The target is a pyridoxamine 5'-phosphate oxidase family protein from Bacillota.

Target sequence: MSKNYDKPKYIDTKRSDSGDNEKKEQKIKYIKEMIETELFGVLATKGDTECYTSLISFACDDNFKTLVFATPIKTKKYTMIEKNTNVSILVDNRSSNKKSLNDIAAVTSLGQGRILEDKKEIQKWSKLLIDKHSYLDEFISAETTAVVLVEISKYLYVSSFQETIEWSPS

Starting minibinder sequence: GRLEEIKKLMDEVDSDDPKVREKAIKQIFRILPKALKEIDSEEDDEEYDELIDQVIELAAERVAQGNLLFLYILEYAI

Structure prediction before any mutation:
């Protein structure tokens, strides 16, 4: 049988129905679980004439409004964020779920990047990163490393069965 | 030199002992930023790029062999 890969469904988050609300809440729970548990994502940054994708490790705040990651200052991703704050982060479970394609899902996180300059903010958000990624304390603490927040406007969730949801965490 | 020390630590990231792996990764993250900063202060862009390219190549080989901890090292270099 042919599957329709080109027409994912999405759930309008502004419309409320008791049955639809329960399905929406369950899919929001899936978004939260993926963001909490997956270690790595693909960051997309934008230039004048190019897009660039790169690997990042990330963490999130308690309400899923902000993701945080760290990067060496001397990288293309850092330079691009300085010039254009529009970013997205793709998170998927391909590496953690190798047994069935039916269990594969992805979350696209859309938002604005902000390079932190305040020492108290840097300390706060570095702690979230280190708590999730204990291997990275020396990397995150280095003076040549910047801490970057991504203020999320929207999550887009897609599963292998064309189940989709758009969720605005604020 | 700098690359040889990093290569030795990468072998320790492949250790069967999780404490050895963790110590090695943390030591790489102490050494690599310092080495790159020193090269940058000497304005040797070619040596800087060569060190980064070698770290990418070596870490990617170890990821391809199945050690996903090297993704943290790749993240730094990319």
């Amino acid at each position: 049988m042919s599957k329709n890969y080109d027409k994912p469904k999405y759930i309008d988050t502004k419309r409320s129905d008791s049955g639809d609300n329960e399905k929406k809440e369950q899919k929001i729970k899936y978004i939260k679980e993926m963001i909490e548990t997956e270690l790595f994502g693909v960051l997309a940054t934008k230039g004048d004439t190019e897009c660039y994708t790169s690997l990042i490790s990330f963490a999130c705040d308690d309400n899923f409004k902000t993701l945080v990651f760290a990067t060496p200052i001397k990288t293309k991703k850092y330079t691009m964020i300085e010039k254009n704050t529009n970013v997205s982060i793709l998170v998927d479970n391909r590496s953690s779920n190798k047994k069935s394609l039916n269990d594969i899902a992805a979350v696209t996180s859309l938002g604005q990047g902000r390079i932190l300059e305040d020492k108290k903010e840097i300390q706060k958000w570095s702690k979230l990163l280190i708590d999730k990624h204990s291997y990275l304390d020396e990397f995150i603490s280095a003076e040549t490393t910047a801490v970057v927040l991504v203020e999320i406007s929207k999550y887009l969730y897609v599963s292998s069965f064309q189940e989709t949801i758009e969720w605005s965490p604020s | 030199g700098r690359l040889e020390e990093i290569k030795k630590l990468m072998d320790e990231v492949d250790s069967d002992d999780p404490k050895v792996r963790e110590k090695a990764i943390k030591q790489i993250f102490r050494i690599l930023p310092k080495a790159l900063k020193e090269i940058d202060s000497e304005e040797d862009d070619e040596e800087y790029d060569e060190l980064i390219d070698q770290v990418i190549e070596l870490a990617a080989e170890r990821v391809a062999q199945g050690n996903l901890l090297f993704l943290y090292i790749l993240e730094y270099a990319i």

All structures and binding effects here are computational predictions, not experimental measurements.

Step 1 introduces E22M/K37I into the binder's helix 2, where E22 rests against target Y135, and K37 forms a salt bridge with target E143 and touches T144. Predicted affinity annotation (E22M/K37I): a large decline from the starting design. The variant cannot be placed reliably on the target, so contacts offer no explanation and neither mutation can be singled out. The starting design remains the parent, the best design so far.

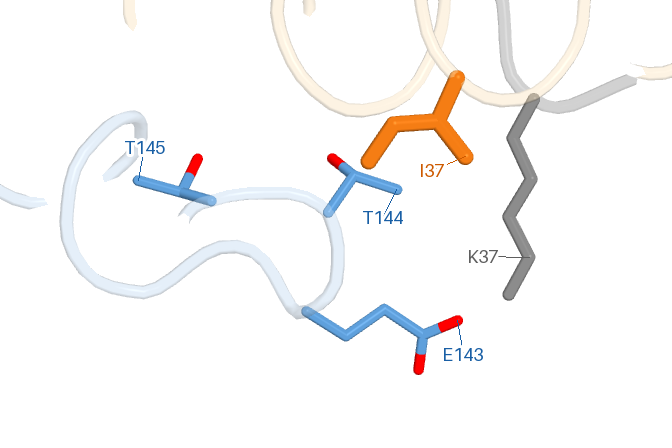
K37I, overlaid on the parent's pose, near target E143, T144 and T145, with the old side chain gray, the new one orange and target residues blue. Dashes in these pictures mark polar contacts in a single prediction; the text goes by what most predictions agree on, which may be fewer bonds.

Step 2 makes P33S, replacing a helix 2 proline that lies against target A142. According to the prediction, the P33S variant binds the target far better than the parent. The serine only grazes target A142 and T144, but binder L36 now meets target K74 and T144, and other contacts shift. Removing proline may let the helix settle more favorably. P33S is carried forward.

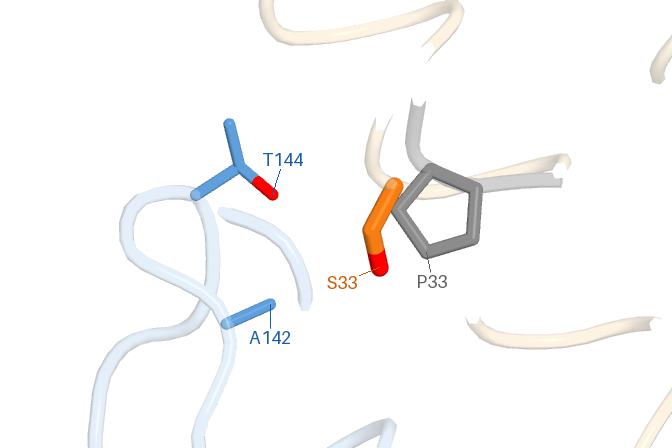
P33S beside target A142 and T144.

Step 3 tries K37E, reversing the charge of the lysine that pairs with target E143 and touches T144. Once K37E is introduced, the binder is predicted to become neither appreciably tighter nor weaker. The glutamate sits near the like-charged target E143, while binder E22 gains a hydrogen bond to target S134. The original salt bridge probably contributes little. The parent stays.

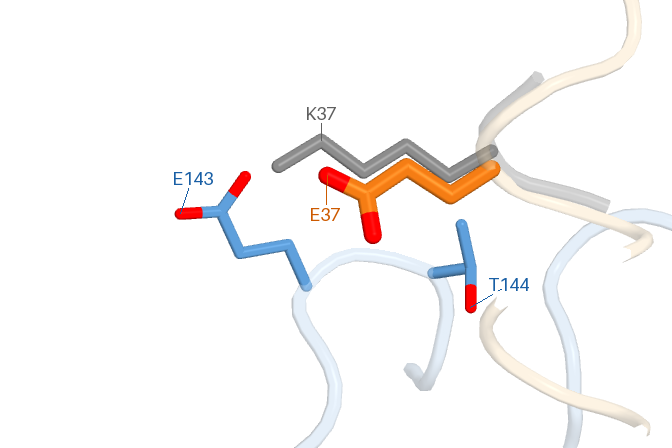
K37E beside target E143 and T144.

Step 4 combines I39D/Y76M. Binder I39, in a loop, touches target K74, while Y76, in helix 4, lies against target P72 and F139. Against the parent, the I39D/Y76M variant loses heavily on predicted affinity and is set aside. The aspartate forms a salt bridge with target K74, and the methionine keeps the tyrosine's partners. A new charge pair may not repay the loss of nonpolar packing, though this step cannot separate the mutations.

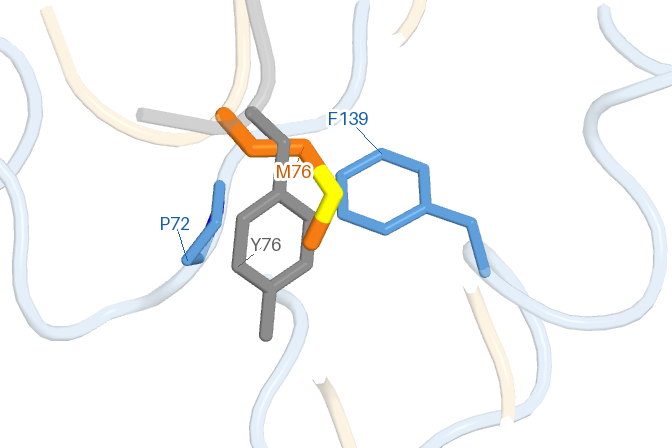
Y76M beside target P72 and F139.

Step 5 introduces E75A/I78S. In helix 4, E75 contacts target L55, I56 and S57, hydrogen bonding to the serine; the terminal I78 bonds through its backbone to target Y52 and K77. E75A/I78S renders the binder more potent in modelled binding. The alanine still touches target L55 and I56, and the new serine hydrogen bonds to the backbone of L55. That bond may help, as may avoiding the cost of stripping water from a glutamate. Both mutations are kept.

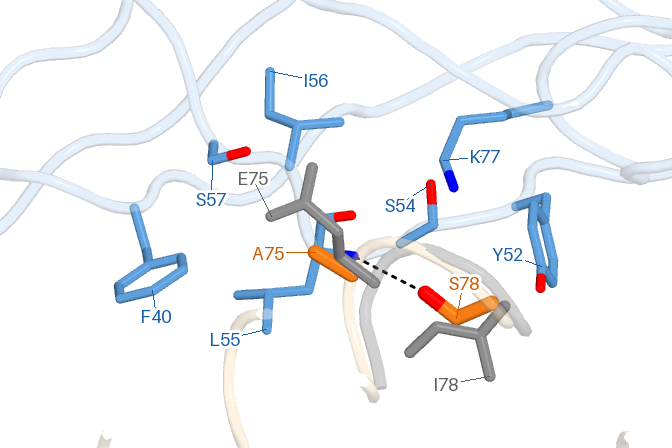
E75A/I78S among target F40, Y52, S54, L55, I56, S57 and K77.

Step 6 makes F29Q/I56S/Y76M. Binder F29, in helix 2, touches target L136 and F139; binder I56, in helix 3, has no lasting target contact; and Y76 meets target P72 and F139. Engineered into the parent, these mutations tighten predicted binding. Q29 keeps contact with target F139 and hydrogen bonds to the backbone of Y135. Binder S56 remains unengaged, and M76 retains the tyrosine's partners. Glutamine may suit this partly polar site, but no mutation can take sole credit. All three are carried forward.

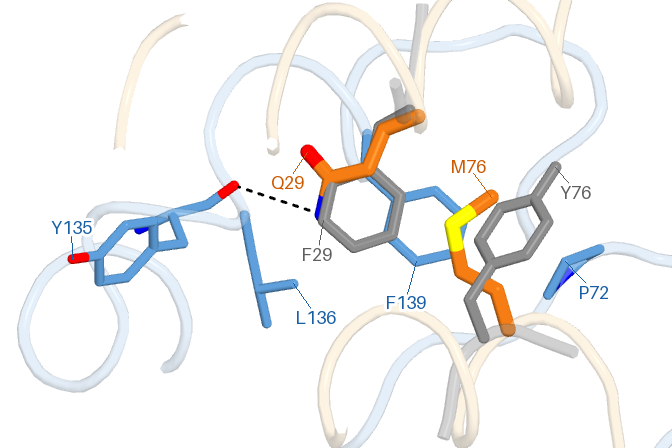
F29Q/Y76M with target P72, Y135, L136 and F139.

Step 7 tests E22H/I25L/S78T. Binder E22 and I25 both lean on target Y135 from helix 2, and the S78 backbone bonds to target Y52. Predicted affinity annotation (E22H/I25L/S78T): no real departure from the parent, which is retained. Those contacts persist, and H22 adds a hydrogen bond to target S134, while binder Q29 loses its bond to target Y135. The changes may be individually mild or may offset each other.

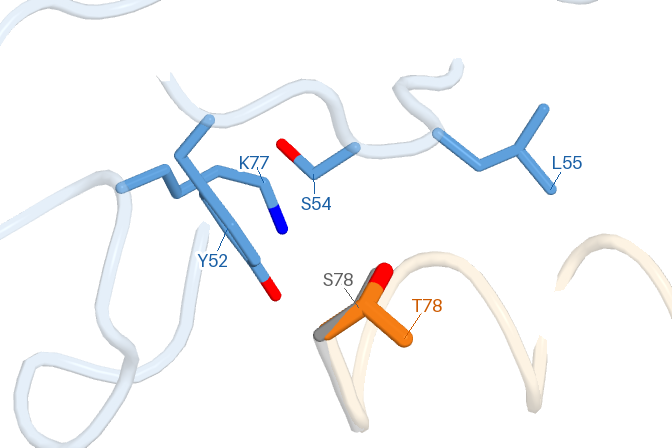
S78T near target Y52, S54, L55 and K77.

Step 8 makes K37H, replacing the lysine paired with target E143. According to the prediction, the K37H variant binds much as the parent does, and it is not adopted. Histidine gives up the salt bridge and rests against target T144, again suggesting that a positive charge is dispensable here.

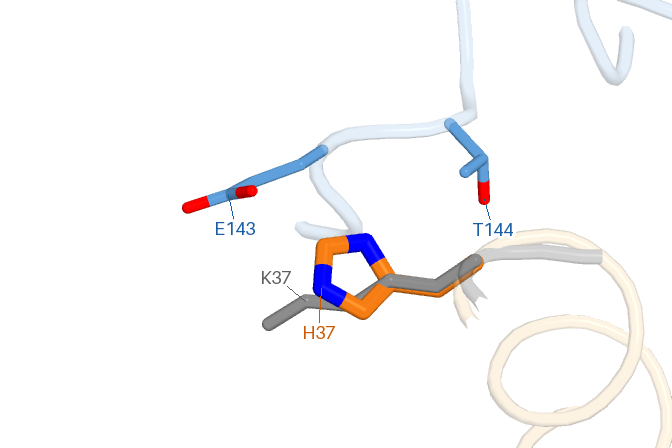
K37H beside target E143 and T144.

Step 9 tries I39Y at the loop isoleucine that touches target K74. Once I39Y is introduced, the design becomes a weaker binder in the prediction, so the parent stands. The tyrosine finds no stable target partner, and binder Q29 loses its hydrogen bond. The ring probably fits less well than isoleucine beside the target lysine's hydrocarbon stem.

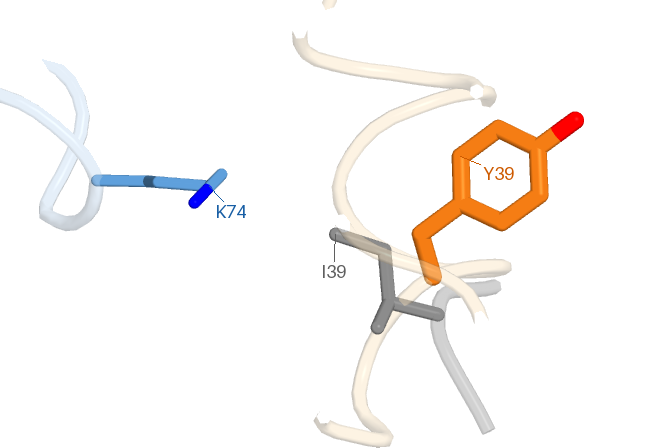
I39Y near target K74.

Step 10 makes the reversion M76Y, where methionine contacts target P72 and F139. Against the parent, the M76Y variant roughly ties on computed affinity, and M76 stays. Tyrosine touches the same pair, so either side chain seems able to cover this nonpolar patch. By inference, I39D is the likelier cause of the loss in step 4, and F29Q or I56S of the gain in step 6.

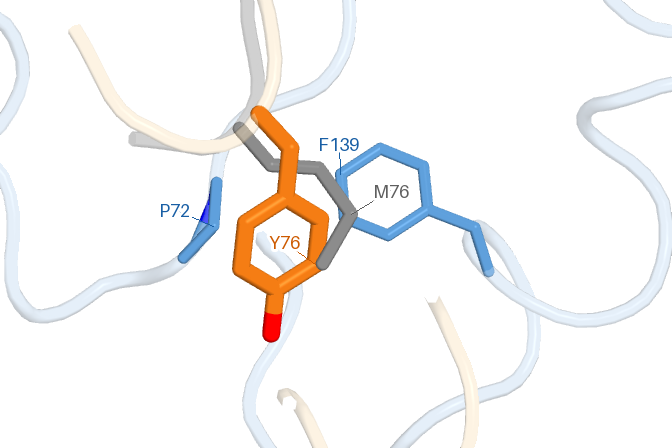
M76Y beside target P72 and F139.

Step 11 introduces Q29N, shortening the side chain that touches target F139 and bonds to the backbone of Y135. Q29N renders the binder less potent in predicted binding and is dropped. Asparagine keeps the contact with target F139 but lacks the hydrogen bond. Because steps 7 and 10 lose that bond without evident cost, side-chain reach and fit may matter more than the bond itself.

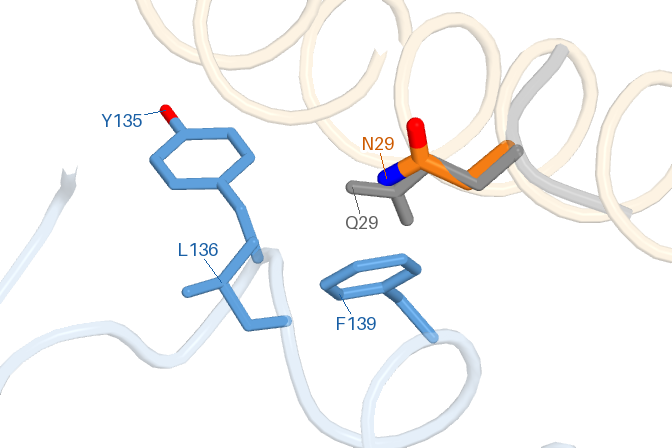
Q29N near target Y135, L136 and F139.

Step 12 combines S33K/Y48L/M76F. Binder S33 skims target F139, A142 and T144; Y48, in helix 3, lies against target K74; and M76 covers target P72 and F139. Engineered into the parent, these mutations are predicted to loosen binding greatly and are discarded. No dependable bound arrangement emerges, so contacts cannot explain the result. Crowding by the long lysine is one untested possibility.

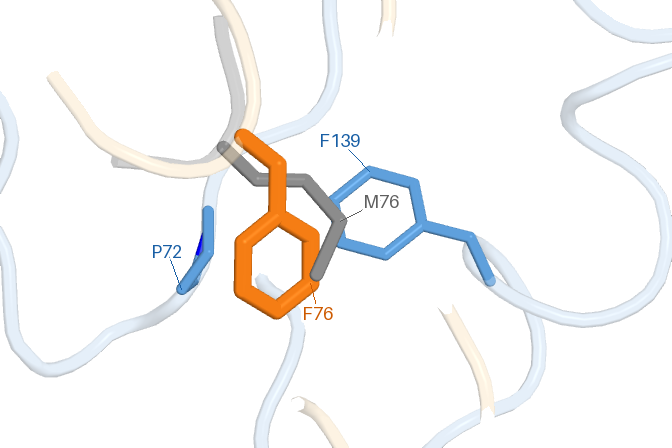
M76F with target P72 and F139.

Step 13 makes I39W/Y48Q/Y72F. Binder I39 and Y48 both touch target K74. From helix 4, Y72 nestles among target F40, S57, H133, Y135 and L136, hydrogen bonding to H133. Predicted affinity annotation (I39W/Y48Q/Y72F): a steep decline from the parent, which stays. W39 still touches target K74, but Q48 disengages, F72 keeps only target L136, and binder L36 and D45 lose hold of target K74. The tyrosine hydroxyl may anchor binder position 72, although the disruption around the target lysine could also account for the loss.

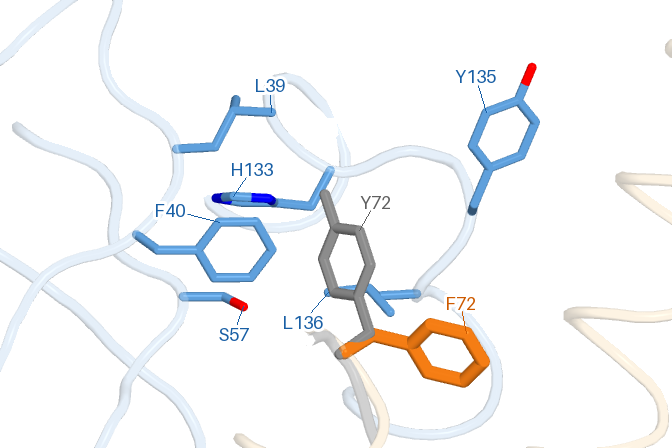
Y72F among target L39, F40, S57, H133, Y135 and L136.

Step 14 tests K26Y/L74S. In helix 2, K26 touches target Y135 and E138 and forms a salt bridge with D137; binder L74, in helix 4, only brushes target L55. According to the prediction, the K26Y/L74S variant binds far worse than the parent and is not kept. Y26 contacts target Y135, D137 and E138 and bonds to the backbone of S134. Binder S74 stays marginal, and M76 loses target P72. The missing salt bridge may be responsible, or losing leucine may unsettle helix 4.

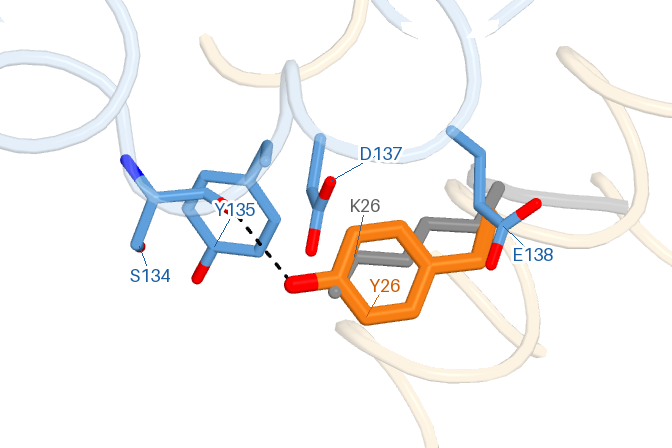
K26Y beside target S134, Y135, D137 and E138.

Step 15 introduces R30K/L68E/S78Q. R30, in helix 2, forms a salt bridge with target E138; binder L68, in helix 4, has no consistent target partner; and the S78 backbone bonds to target Y52. With these mutations in place, the binder is expected to be about as tight as the parent, which is retained. K30 loses target contact, E68 grazes target F40 and S95, and Q78 adds contact with target S54 and a bond to the backbone of L55. These shifts may be minor or may cancel.

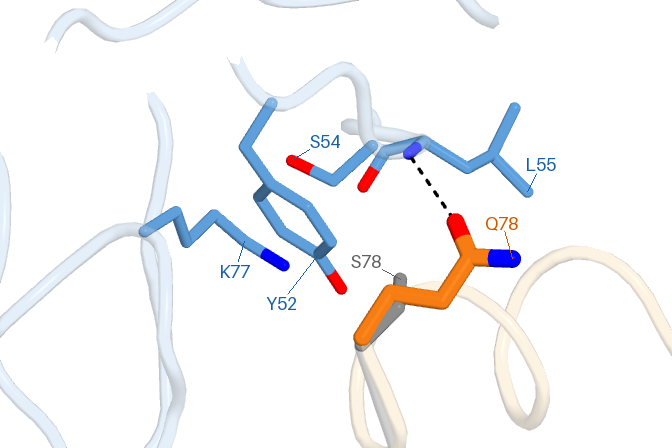
S78Q near target Y52, S54, L55 and K77.

The best design comes from step 6, carries F29Q/P33S/I56S/E75A/Y76M/I78S, and is predicted to bind far better than the start, with a confidently modelled interface.

Final sequence: GRLEEIKKLMDEVDSDDPKVREKAIKQIQRILSKALKEIDSEEDDEEYDELIDQVSELAAERVAQGNLLFLYILAMAS

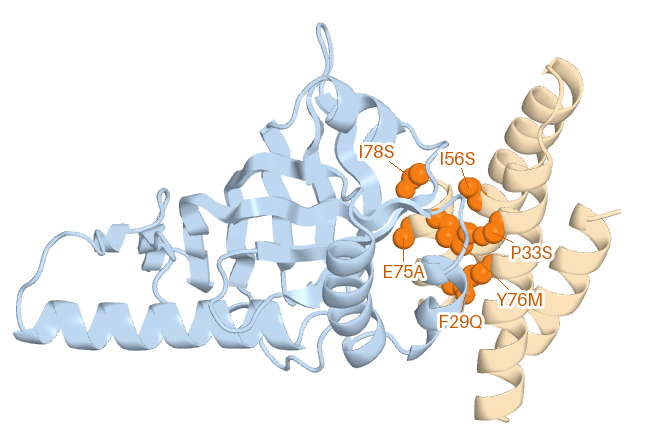
The final complex, with the target pale blue, the binder pale orange and side chains that differ from the start as orange spheres.

The predictions favor a binder whose helix 2 follows the target from Y135 to T144. Serine in place of proline at binder position 33 is the clearest single gain, and glutamine at 29 fares better than the shorter asparagine. Binder E22, I25, K26 and L69 surround target Y135, with K26 also pairing with target D137. On helix 4, the favored design sets L71 against target F40 and L55, bonds Y72 to target H133, and covers target P72 and F139 with methionine at 76, where tyrosine serves about equally. Binder A75 and S78 are favored as a pair. Around target K74, it places nonpolar surface from L36, I39 and Y48, with charge partners D45 and D49.

Binder position 37 accepts lysine, glutamate or histidine, so a modelled salt bridge need not add predicted affinity. The predictions argue against tyrosine at binder position 39, and probably aspartate too. They also suggest caution in replacing binder K26, Y48, Y72 or L74, or in introducing S33K, M76F or E22M/K37I, although that evidence comes only from combined mutations.